Target, a conjugal transfer protein from Gammaproteobacteria: MKRKLALIAVTAILSIQPAHAKDACKTVLCMAGMVQGAGVVSGCSGAVGDYFSIIKFKNGKFSPSRTASARGSFLNSCPSHSGWASTINSQYGRMRSFGF

Starting antibody Fv, heavy and light chains: VH: QVQLQQSDAELVKPGASVKISCKASGYTLTVFAMHWVKQKPEQGLEWIGYIFAGKGEIKYNEKFKGKATLTADKSSSTAYMQLNSLTSEDSAVYFCKMSVQNYWGQGTTLTVSS VL: DIVMTQSQKFMSTSLGNRVSVTCKASQNVDELLAWFQQKPGQSPKTLIYSADVRASGVPDRFTGSGSGTDFTLTINNVQSEDLAEYFCQQYYDDPATFGGGTKLEIK

Here is the predicted structure of the unmutated complex.
Amino acid sequence: MKRKLALIAVTAILSIQPAHAKDACKTVLCMAGMVQGAGVVSGCSGAVGDYFSIIKFKNGKFSPSRTASARGSFLNSCPSHSGWASTINSQYGRMRSFGF
Amino acid sequence: QVQLQQSDAELVKPGASVKISCKASGYTLTVFAMHWVKQKPEQGLEWIGYIFAGKGEIKYNEKFKGKATLTADKSSSTAYMQLNSLTSEDSAVYFCKMSVQNYWGQGTTLTVSS
Amino acid sequence: DIVMTQSQKFMSTSLGNRVSVTCKASQNVDELLAWFQQKPGQSPKTLIYSADVRASGVPDRFTGSGSGTDFTLTINNVQSEDLAEYFCQQYYDDPATFGGGTKLEIK
């Protein structure tokens, strides 16, 4: 059964440094660039996408406050840049991904 | 710094079609969606739709289905809006706007006149 | 469609004053409301998202407030470069819709 091996691999991946925590620090760096007006610099498309892909809803409608909370939790999982997490999130945390 | 450069003003006859372009300098279209907005002098702004080329997603204001067709070329970082079966009601300035970012194109004036 | 109403089409003020531009939604839009500035001959620029979040590079003298159906853009210490038309927009329901605009003149 192919899924038995996938289950073991998923467990091993979760035992090793989660890709999520690694992505969080890259996302902090990339999003800090956006705050400073640099736009999406080379190599940052994925990390910026990771930030904006976090979207929360309330009663089927986009929730800015729940979205900002989830994005903040993601950025704060990077232990080295917690001060930047707050700055990034104050500007972008409540923003809809594909919205106007 | 990102700029959105739109194609030049168009003067066309009723019944024709026009294709307006919006080129994003400094970005690919894979990260953000491109929105299109219509502005008439006395009517303000209307949202037409968006295209998110990175995921192949397109959404239209129902009012503009059949009138507008949104496409994109990721290799040239250019979004397009085609307007069909033009009438005088389509005479307006059309803007592209990148999602998330505060980047608007300079506008393309379309004049439909017999 | 949700109708956005800006009851004041024109406003006039003097430098240094405070002005308030109002916007009313025909139904609840929570805080999913944006404000745009359009100077004569230019494209719009986003000032405010989510009712009260300033866009990058927007001066502190611009503040947004409100939720539900009643929203206000306040411009403190009005400057000559604030001569523009101001639009609100809801993005709670599709299609996103805009107010009719408020033109601000500076004496």

The site combined helical residues, including Phe52 and Gln91, with loops around Val40 and from Arg94 to Phe100. The target's terminal Phe100 lay between the antibody's variable domains. Numbering is sequential along each chain. All structures and binding changes were predicted computationally, not measured in the laboratory.

## Variant 1

Heavy-chain Thr28 was changed to Ser, light-chain Leu32 to Asp and light-chain Asp94 to Leu. Only Leu32 had steadily touched the target, at Phe62 and Pro64. Predicted binding was worse than that of the starting design, which remained the working design. No reliable pose emerged, although a charge may have suited those nonpolar neighbours poorly.

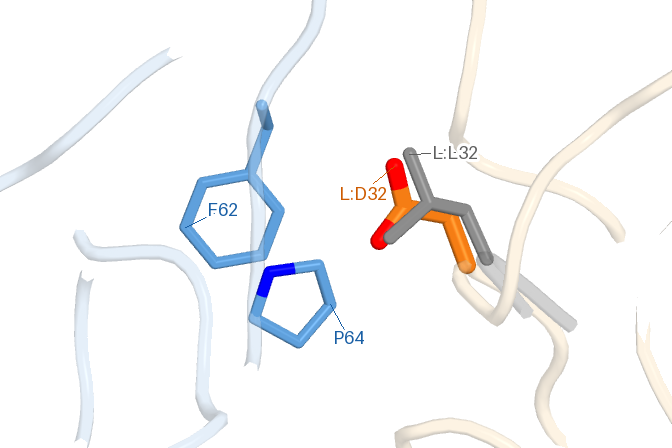
Light-chain Leu32 to Asp, overlaid on the earlier pose near target Phe62 and Pro64, with the old side chain gray, the new orange and target residues blue. Dashes in these pictures mark polar contacts in a single prediction; the discussion ignores those that don't recur across predictions.

## Variant 2

The edits were heavy-chain Phe32 to Val, heavy-chain Tyr50 to Trp and light-chain Leu32 to Met. The old residues had contacted target Val40 and Phe52, Phe98, and Phe62 and Pro64, respectively. This variant's modelled binding was weaker. Trp and Met kept those partners, but Val only grazed target Ser97, suggesting that it was too short to replace the ring.

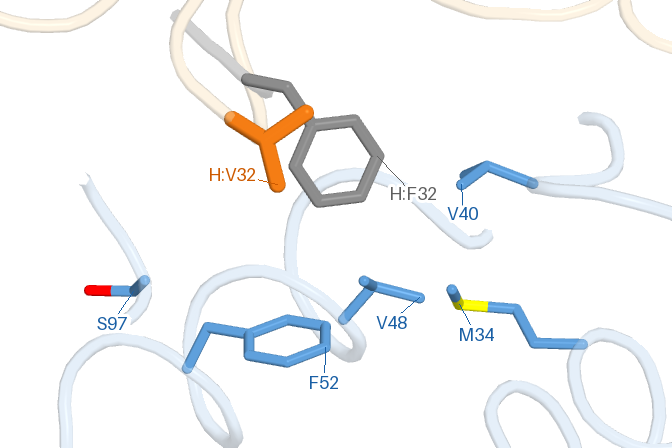
Heavy-chain Phe32 to Val, with target Val40, Phe52 and Ser97.

## Variant 3

Heavy-chain Val31, against target Ser45, and light-chain Val53, against target Arg94, both became Ile. The edits weakened predicted affinity. Ile31 additionally reached target Val40 and Val48, and Ile53 reached target Gln91, but light-chain Ser56 lost its hydrogen bond to Gln91. The extra packing apparently did not compensate.

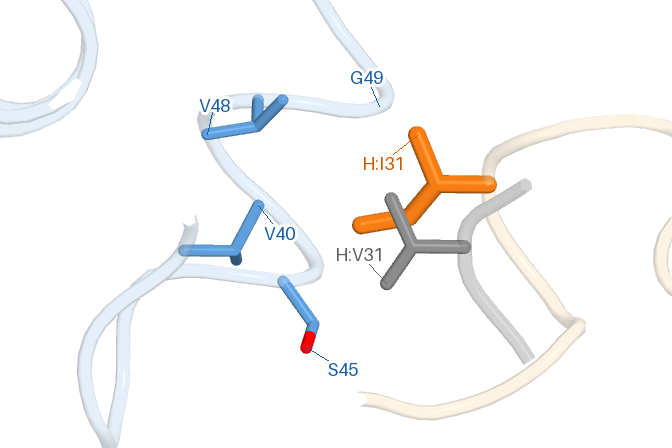
Heavy-chain Val31 to Ile, with target Val40, Ser45 and Val48.

## Variant 4

Light-chain Tyr49 became Phe, Ser50 became Asp and Ser56 became Ile. Tyr49 had rested on target Met95, while the serines had hydrogen-bonded to target Arg94 and Gln91, respectively. The variant was predicted to bind more strongly and became the working design. Phe49 retained Met95, Asp50 lay against target Pro64 and Arg94, and Ile56 against target Gln91 and Tyr92. Added nonpolar contact and an acid near arginine may both have helped.

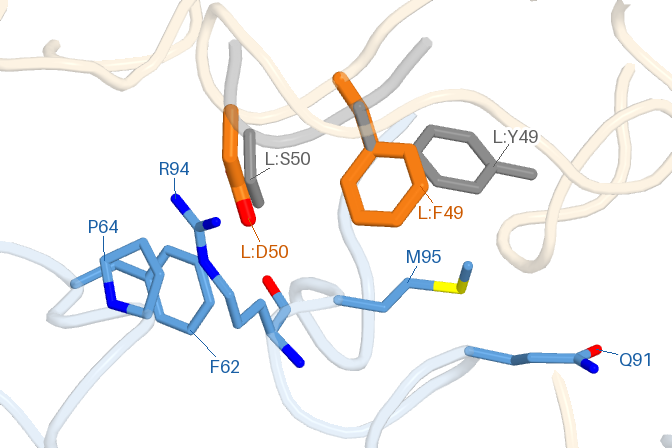
Light-chain Ser50 to Asp and Tyr49 to Phe, with target Pro64, Arg94 and Met95.

## Variant 5

Heavy-chain Val31, now touching target Ser45 and Val48, became Ile, and light-chain Phe49, on target Met95, reverted to Tyr. Computed binding was worse than the working design's. Ile31 again reached target Val40, Tyr49 hydrogen-bonded to the target Gln91 backbone, and light-chain Asp50 formed a salt bridge with target Arg94. Losing the hydrogen bond from light-chain Tyr91 to target Arg96 may have offset these gains.

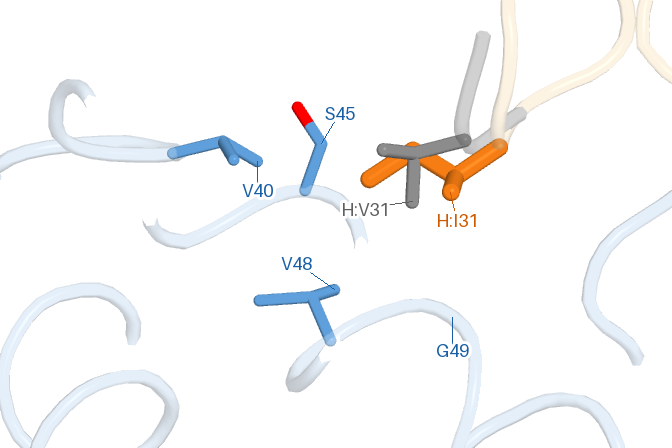
Heavy-chain Val31 to Ile, with target Val40, Ser45 and Val48.

## Variant 6

Heavy-chain Ala33, against target Phe98, became Asp, and light-chain Asp52, salt-bridged to target Arg94, became Val. Modelled binding proved far weaker. Val52 made no lasting contact, Asp33 abutted Phe98, and heavy-chain His35 lost its hydrogen bond to that residue's backbone. Removing an ion pair and placing a charge against a ring were both plausible costs.

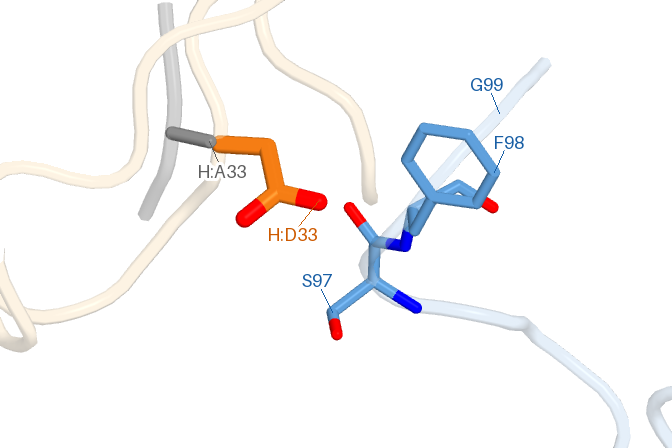
Heavy-chain Ala33 to Asp, with target Ser97, Phe98 and Gly99.

## Variant 7

Heavy-chain Phe32 became Val and light-chain Asp50 became Met. The ring had nestled among target Met34, Val40, Val48 and Phe52, and the acid beside target Pro64 and Arg94. Predicted affinity fell sharply, and the complex could not be modelled with confidence. As in variant 2, Val probably left the hydrophobic patch underfilled.

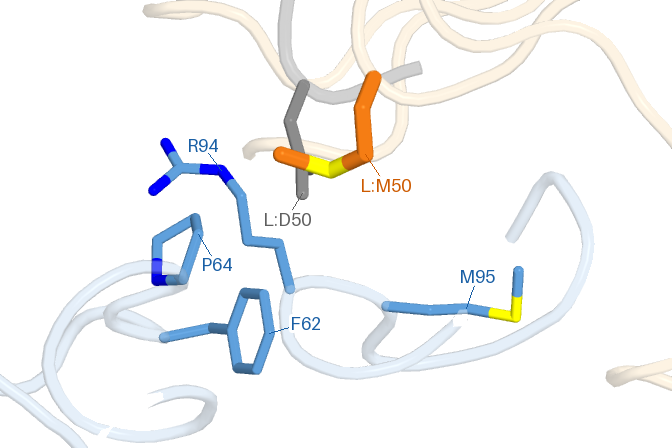
Light-chain Asp50 to Met, with target Pro64 and Arg94.

## Variant 8

Heavy-chain Phe52, on target Phe98, became Tyr, and light-chain Asp50, beside target Pro64 and Arg94, became Phe. The variant appeared to bind more strongly in the prediction, and both edits were carried forward. Tyr52 kept Phe98 and added a hydrogen bond to target Ser97, while Phe50 lay against Arg94. The new hydroxyl may have secured the loop, though light-chain contacts with target Phe62 and Pro64 were lost.

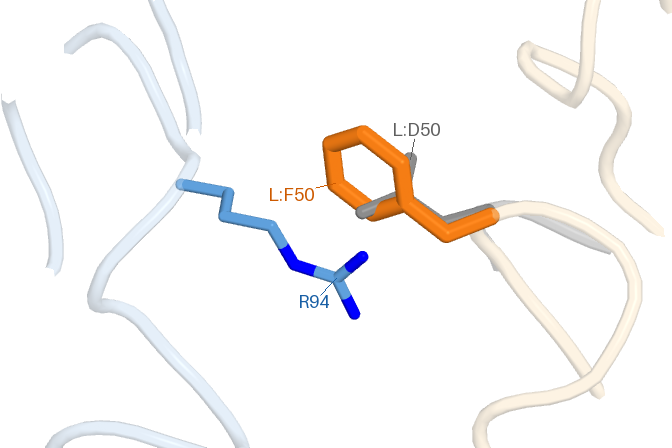
Light-chain Asp50 to Phe beside target Arg94, with the old binder overlaid on the new pose.

## Variant 9

Heavy-chain Asn102 became Asp, light-chain Phe50 returned to Asp, and light-chain Asp94 became Leu. Only Phe50 had steadily touched the target, at Arg94. Predicted binding was better, making this the working design. Asp102 and Leu94 remained without stable contacts, whereas Asp50 and light-chain Glu31 both formed salt bridges with target Arg94. Charge pairing was the likeliest explanation, although no edit was isolated.

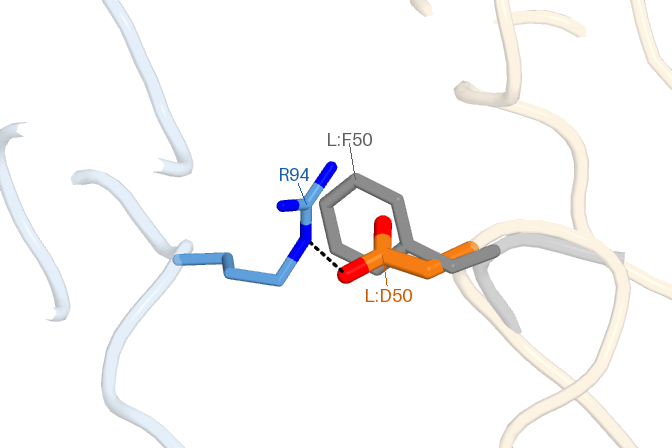
Light-chain Phe50 to Asp, with target Arg94.

## Variant 10

Heavy-chain Lys97, on target Phe100, became Phe, and heavy-chain Ser99, which touched target Phe98 and hydrogen-bonded to the Ser97 backbone, became Arg. Light-chain Asp50, paired with target Arg94, became Asn. Modelled binding was much weaker. The pose shifted: Phe97 lost contact, Arg99 merely brushed target Phe100, and Asn50 traded the salt bridge for a hydrogen bond to the Arg94 backbone. The bulkier heavy-chain residues may have displaced the target's tail.

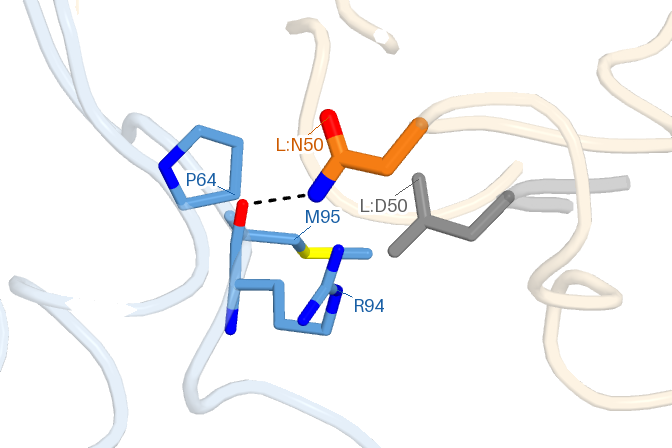
Light-chain Asp50 to Asn, with target Pro64, Arg94 and Met95.

## Variant 11

Heavy-chain Val31, against target Ser45 and Val48, became Tyr, and heavy-chain Tyr52, hydrogen-bonded to target Ser97, became Trp. These edits greatly reduced predicted affinity. In an altered pose, Tyr31 met target Ser45 and Gly46, Trp52 moved to target Ser53, and heavy-chain Phe32 lost target Met34, Phe52 and Ser97. The larger side chains probably did not fit the original arrangement.

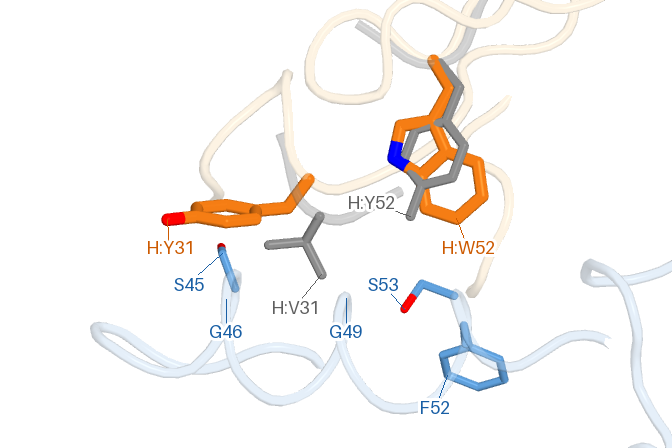
Heavy-chain Val31 to Tyr and Tyr52 to Trp near target Ser45, Gly46 and Ser53, with the old binder overlaid on the new pose.

## Variant 12

Heavy-chain Leu29 became Phe and light-chain Leu33 became Val; neither had consistently touched the target. The model suggested stronger binding, and this became the working design. The new residues also lacked steady contacts, but heavy-chain Tyr27 gained target Gly39 and heavy-chain Thr28 hydrogen-bonded to the target Val40 backbone. The effect seemed indirect, perhaps through Phe29 repositioning its loop.

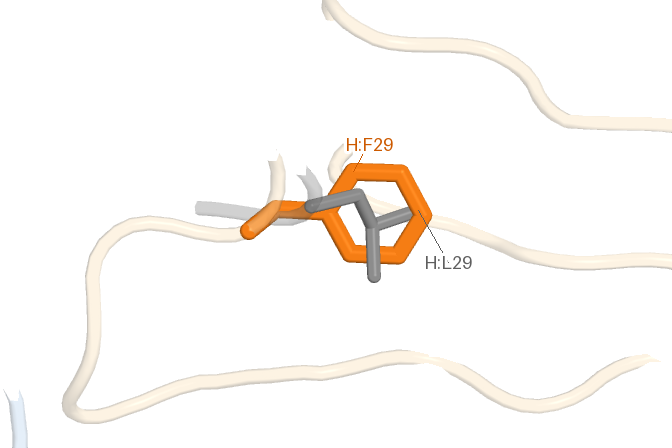
Heavy-chain Leu29 to Phe, with no target residue close enough to draw.

## Variant 13

Heavy-chain Val31, on target Val40 and Ser45, and heavy-chain Tyr50, on target Phe98, both became Leu. Light-chain Arg54, whose backbone hydrogen-bonded to target Gln91, became Lys. Computed binding was far worse. All kept their partners and Leu31 added target Val48, but heavy-chain Thr28 lost its hydrogen bonds to Val40. Extra bulk at position 31 may have disturbed the loop, consistent with the earlier Ile and Tyr variants.

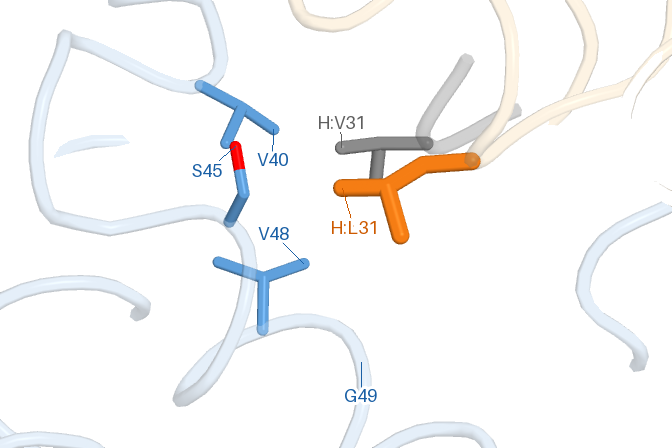
Heavy-chain Val31 to Leu, with target Val40, Ser45 and Val48.

## Variant 14

Heavy-chain Phe32 became Ile and heavy-chain Ser99 became Gly. The ring had contacted target Met34, Val40, Val48, Phe52 and Ser97, and the serine had engaged target Ser97 and Phe98. Modelled binding was far weaker, with no dependable pose. Ile, like Val, probably could not span the patch, and Gly offered no hydroxyl for hydrogen bonding.

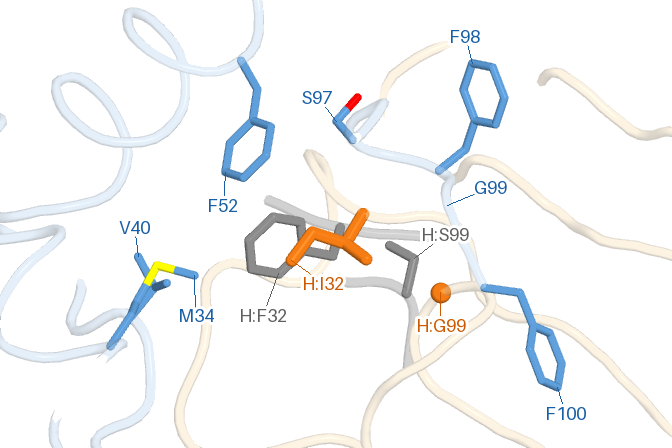
Heavy-chain Phe32 to Ile and Ser99 to Gly, overlaid on the earlier pose near target Met34, Val40, Phe52, Ser97 and Phe98.

## Variant 15

Heavy-chain Tyr27, on target Gly39 and Val40, became His, and heavy-chain Tyr50, on target Phe98, became Phe. Light-chain Tyr92, hydrogen-bonded to target Lys61, became Leu. Predicted affinity dropped steeply. Phe50 kept its partner, but Leu92 lost contact, and His27 shifted toward target Val41, Ser42 and Ser45 while heavy-chain Thr28 lost its hydrogen bonds to Val40. Either loss could have contributed.

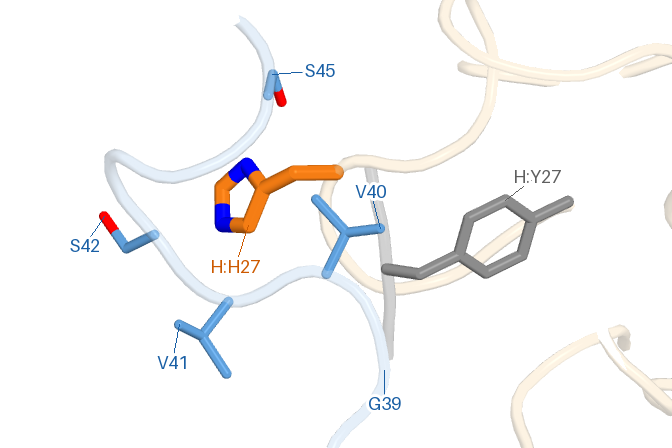
Heavy-chain Tyr27 to His, with target Gly39, Val40, Val41, Ser42 and Ser45.

## Variant 16

Heavy-chain Tyr52 became Arg, heavy-chain Tyr103 became Phe and light-chain Asp50 became Tyr. The tyrosines had hydrogen-bonded to target Ser97 and the Gly37 backbone, respectively, and Asp50 had paired with target Arg94. The variant was expected to bind much less strongly, and its pose was uncertain. Removing these polar partners together may have been responsible; an aromatic at light-chain position 50 had been tolerated in variant 8.

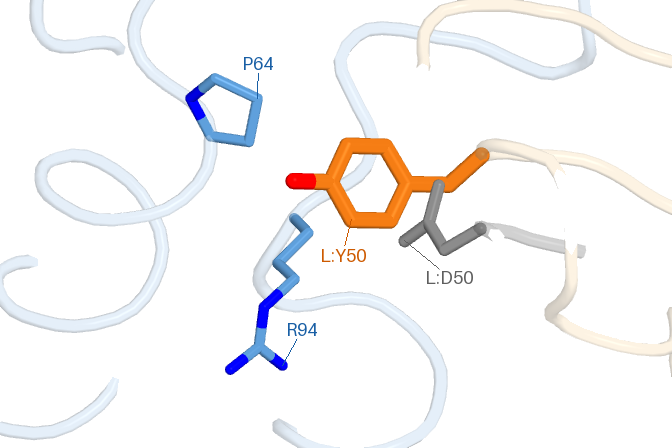
Light-chain Asp50 to Tyr, with target Pro64 and Arg94.

## Variant 17

Light-chain Phe49 reverted to Tyr, and light-chain Asp50 and Ile56 to Ser. They had contacted target Gln91 and Met95, Arg94, and Val35 and Gln91, respectively. Predicted binding was far worse, and no trustworthy pose was found. This reversal of variant 4 supported the value of those edits as a group, presumably for their salt bridge and nonpolar packing.

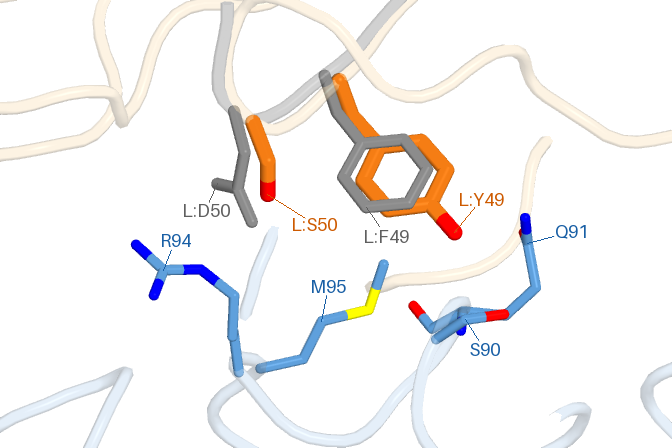
Light-chain Phe49 to Tyr and Asp50 to Ser, overlaid on the earlier pose near target Gln91, Arg94 and Met95.

## Final design and target preferences

The best design overall was variant 12: VH: QVQLQQSDAELVKPGASVKISCKASGYTFTVFAMHWVKQKPEQGLEWIGYIYAGKGEIKYNEKFKGKATLTADKSSSTAYMQLNSLTSEDSAVYFCKMSVQDYWGQGTTLTVSS VL: DIVMTQSQKFMSTSLGNRVSVTCKASQNVDELVAWFQQKPGQSPKTLIFDADVRAIGVPDRFTGSGSGTDFTLTINNVQSEDLAEYFCQQYYDLPATFGGGTKLEIK

It carried heavy-chain Phe29, Tyr52 and Asp102, and light-chain Val33, Phe49, Asp50, Ile56 and Leu94. Its interface was confidently modelled, and its predicted binding was far better than that of the starting design.

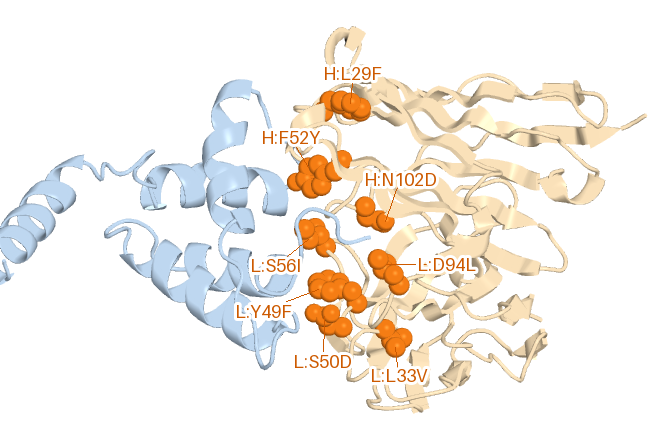
The final complex, with the target pale blue, the binder pale orange and side chains differing from the start as orange spheres.

Because edits always came in groups, individual preferences remained inferences. The predictions favored enclosing target Phe100 between the domains, among aromatics including heavy-chain Trp47 and Trp104 and light-chain Phe36 and Phe98. Heavy-chain Tyr50 and Tyr52 covered target Phe98, with Tyr52 and the small heavy-chain Ser99 hydrogen-bonding to target Ser97. The hydrophobic patch around target Val40 and Phe52 suited an aromatic at heavy-chain position 32, a compact Val at 31, and Tyr27 and Thr28 along the adjacent target loop. On the light chain, the predictions favored acids around target Arg94, nonpolar Phe49 and Ile56 near target Gln91, and Tyr92 against target Lys61.

They argued against shrinking heavy-chain Phe32, enlarging heavy-chain Val31, crowding the target's tail, placing charges against its nonpolar residues, and disrupting hydrogen bonds to its backbone for the sake of extra packing.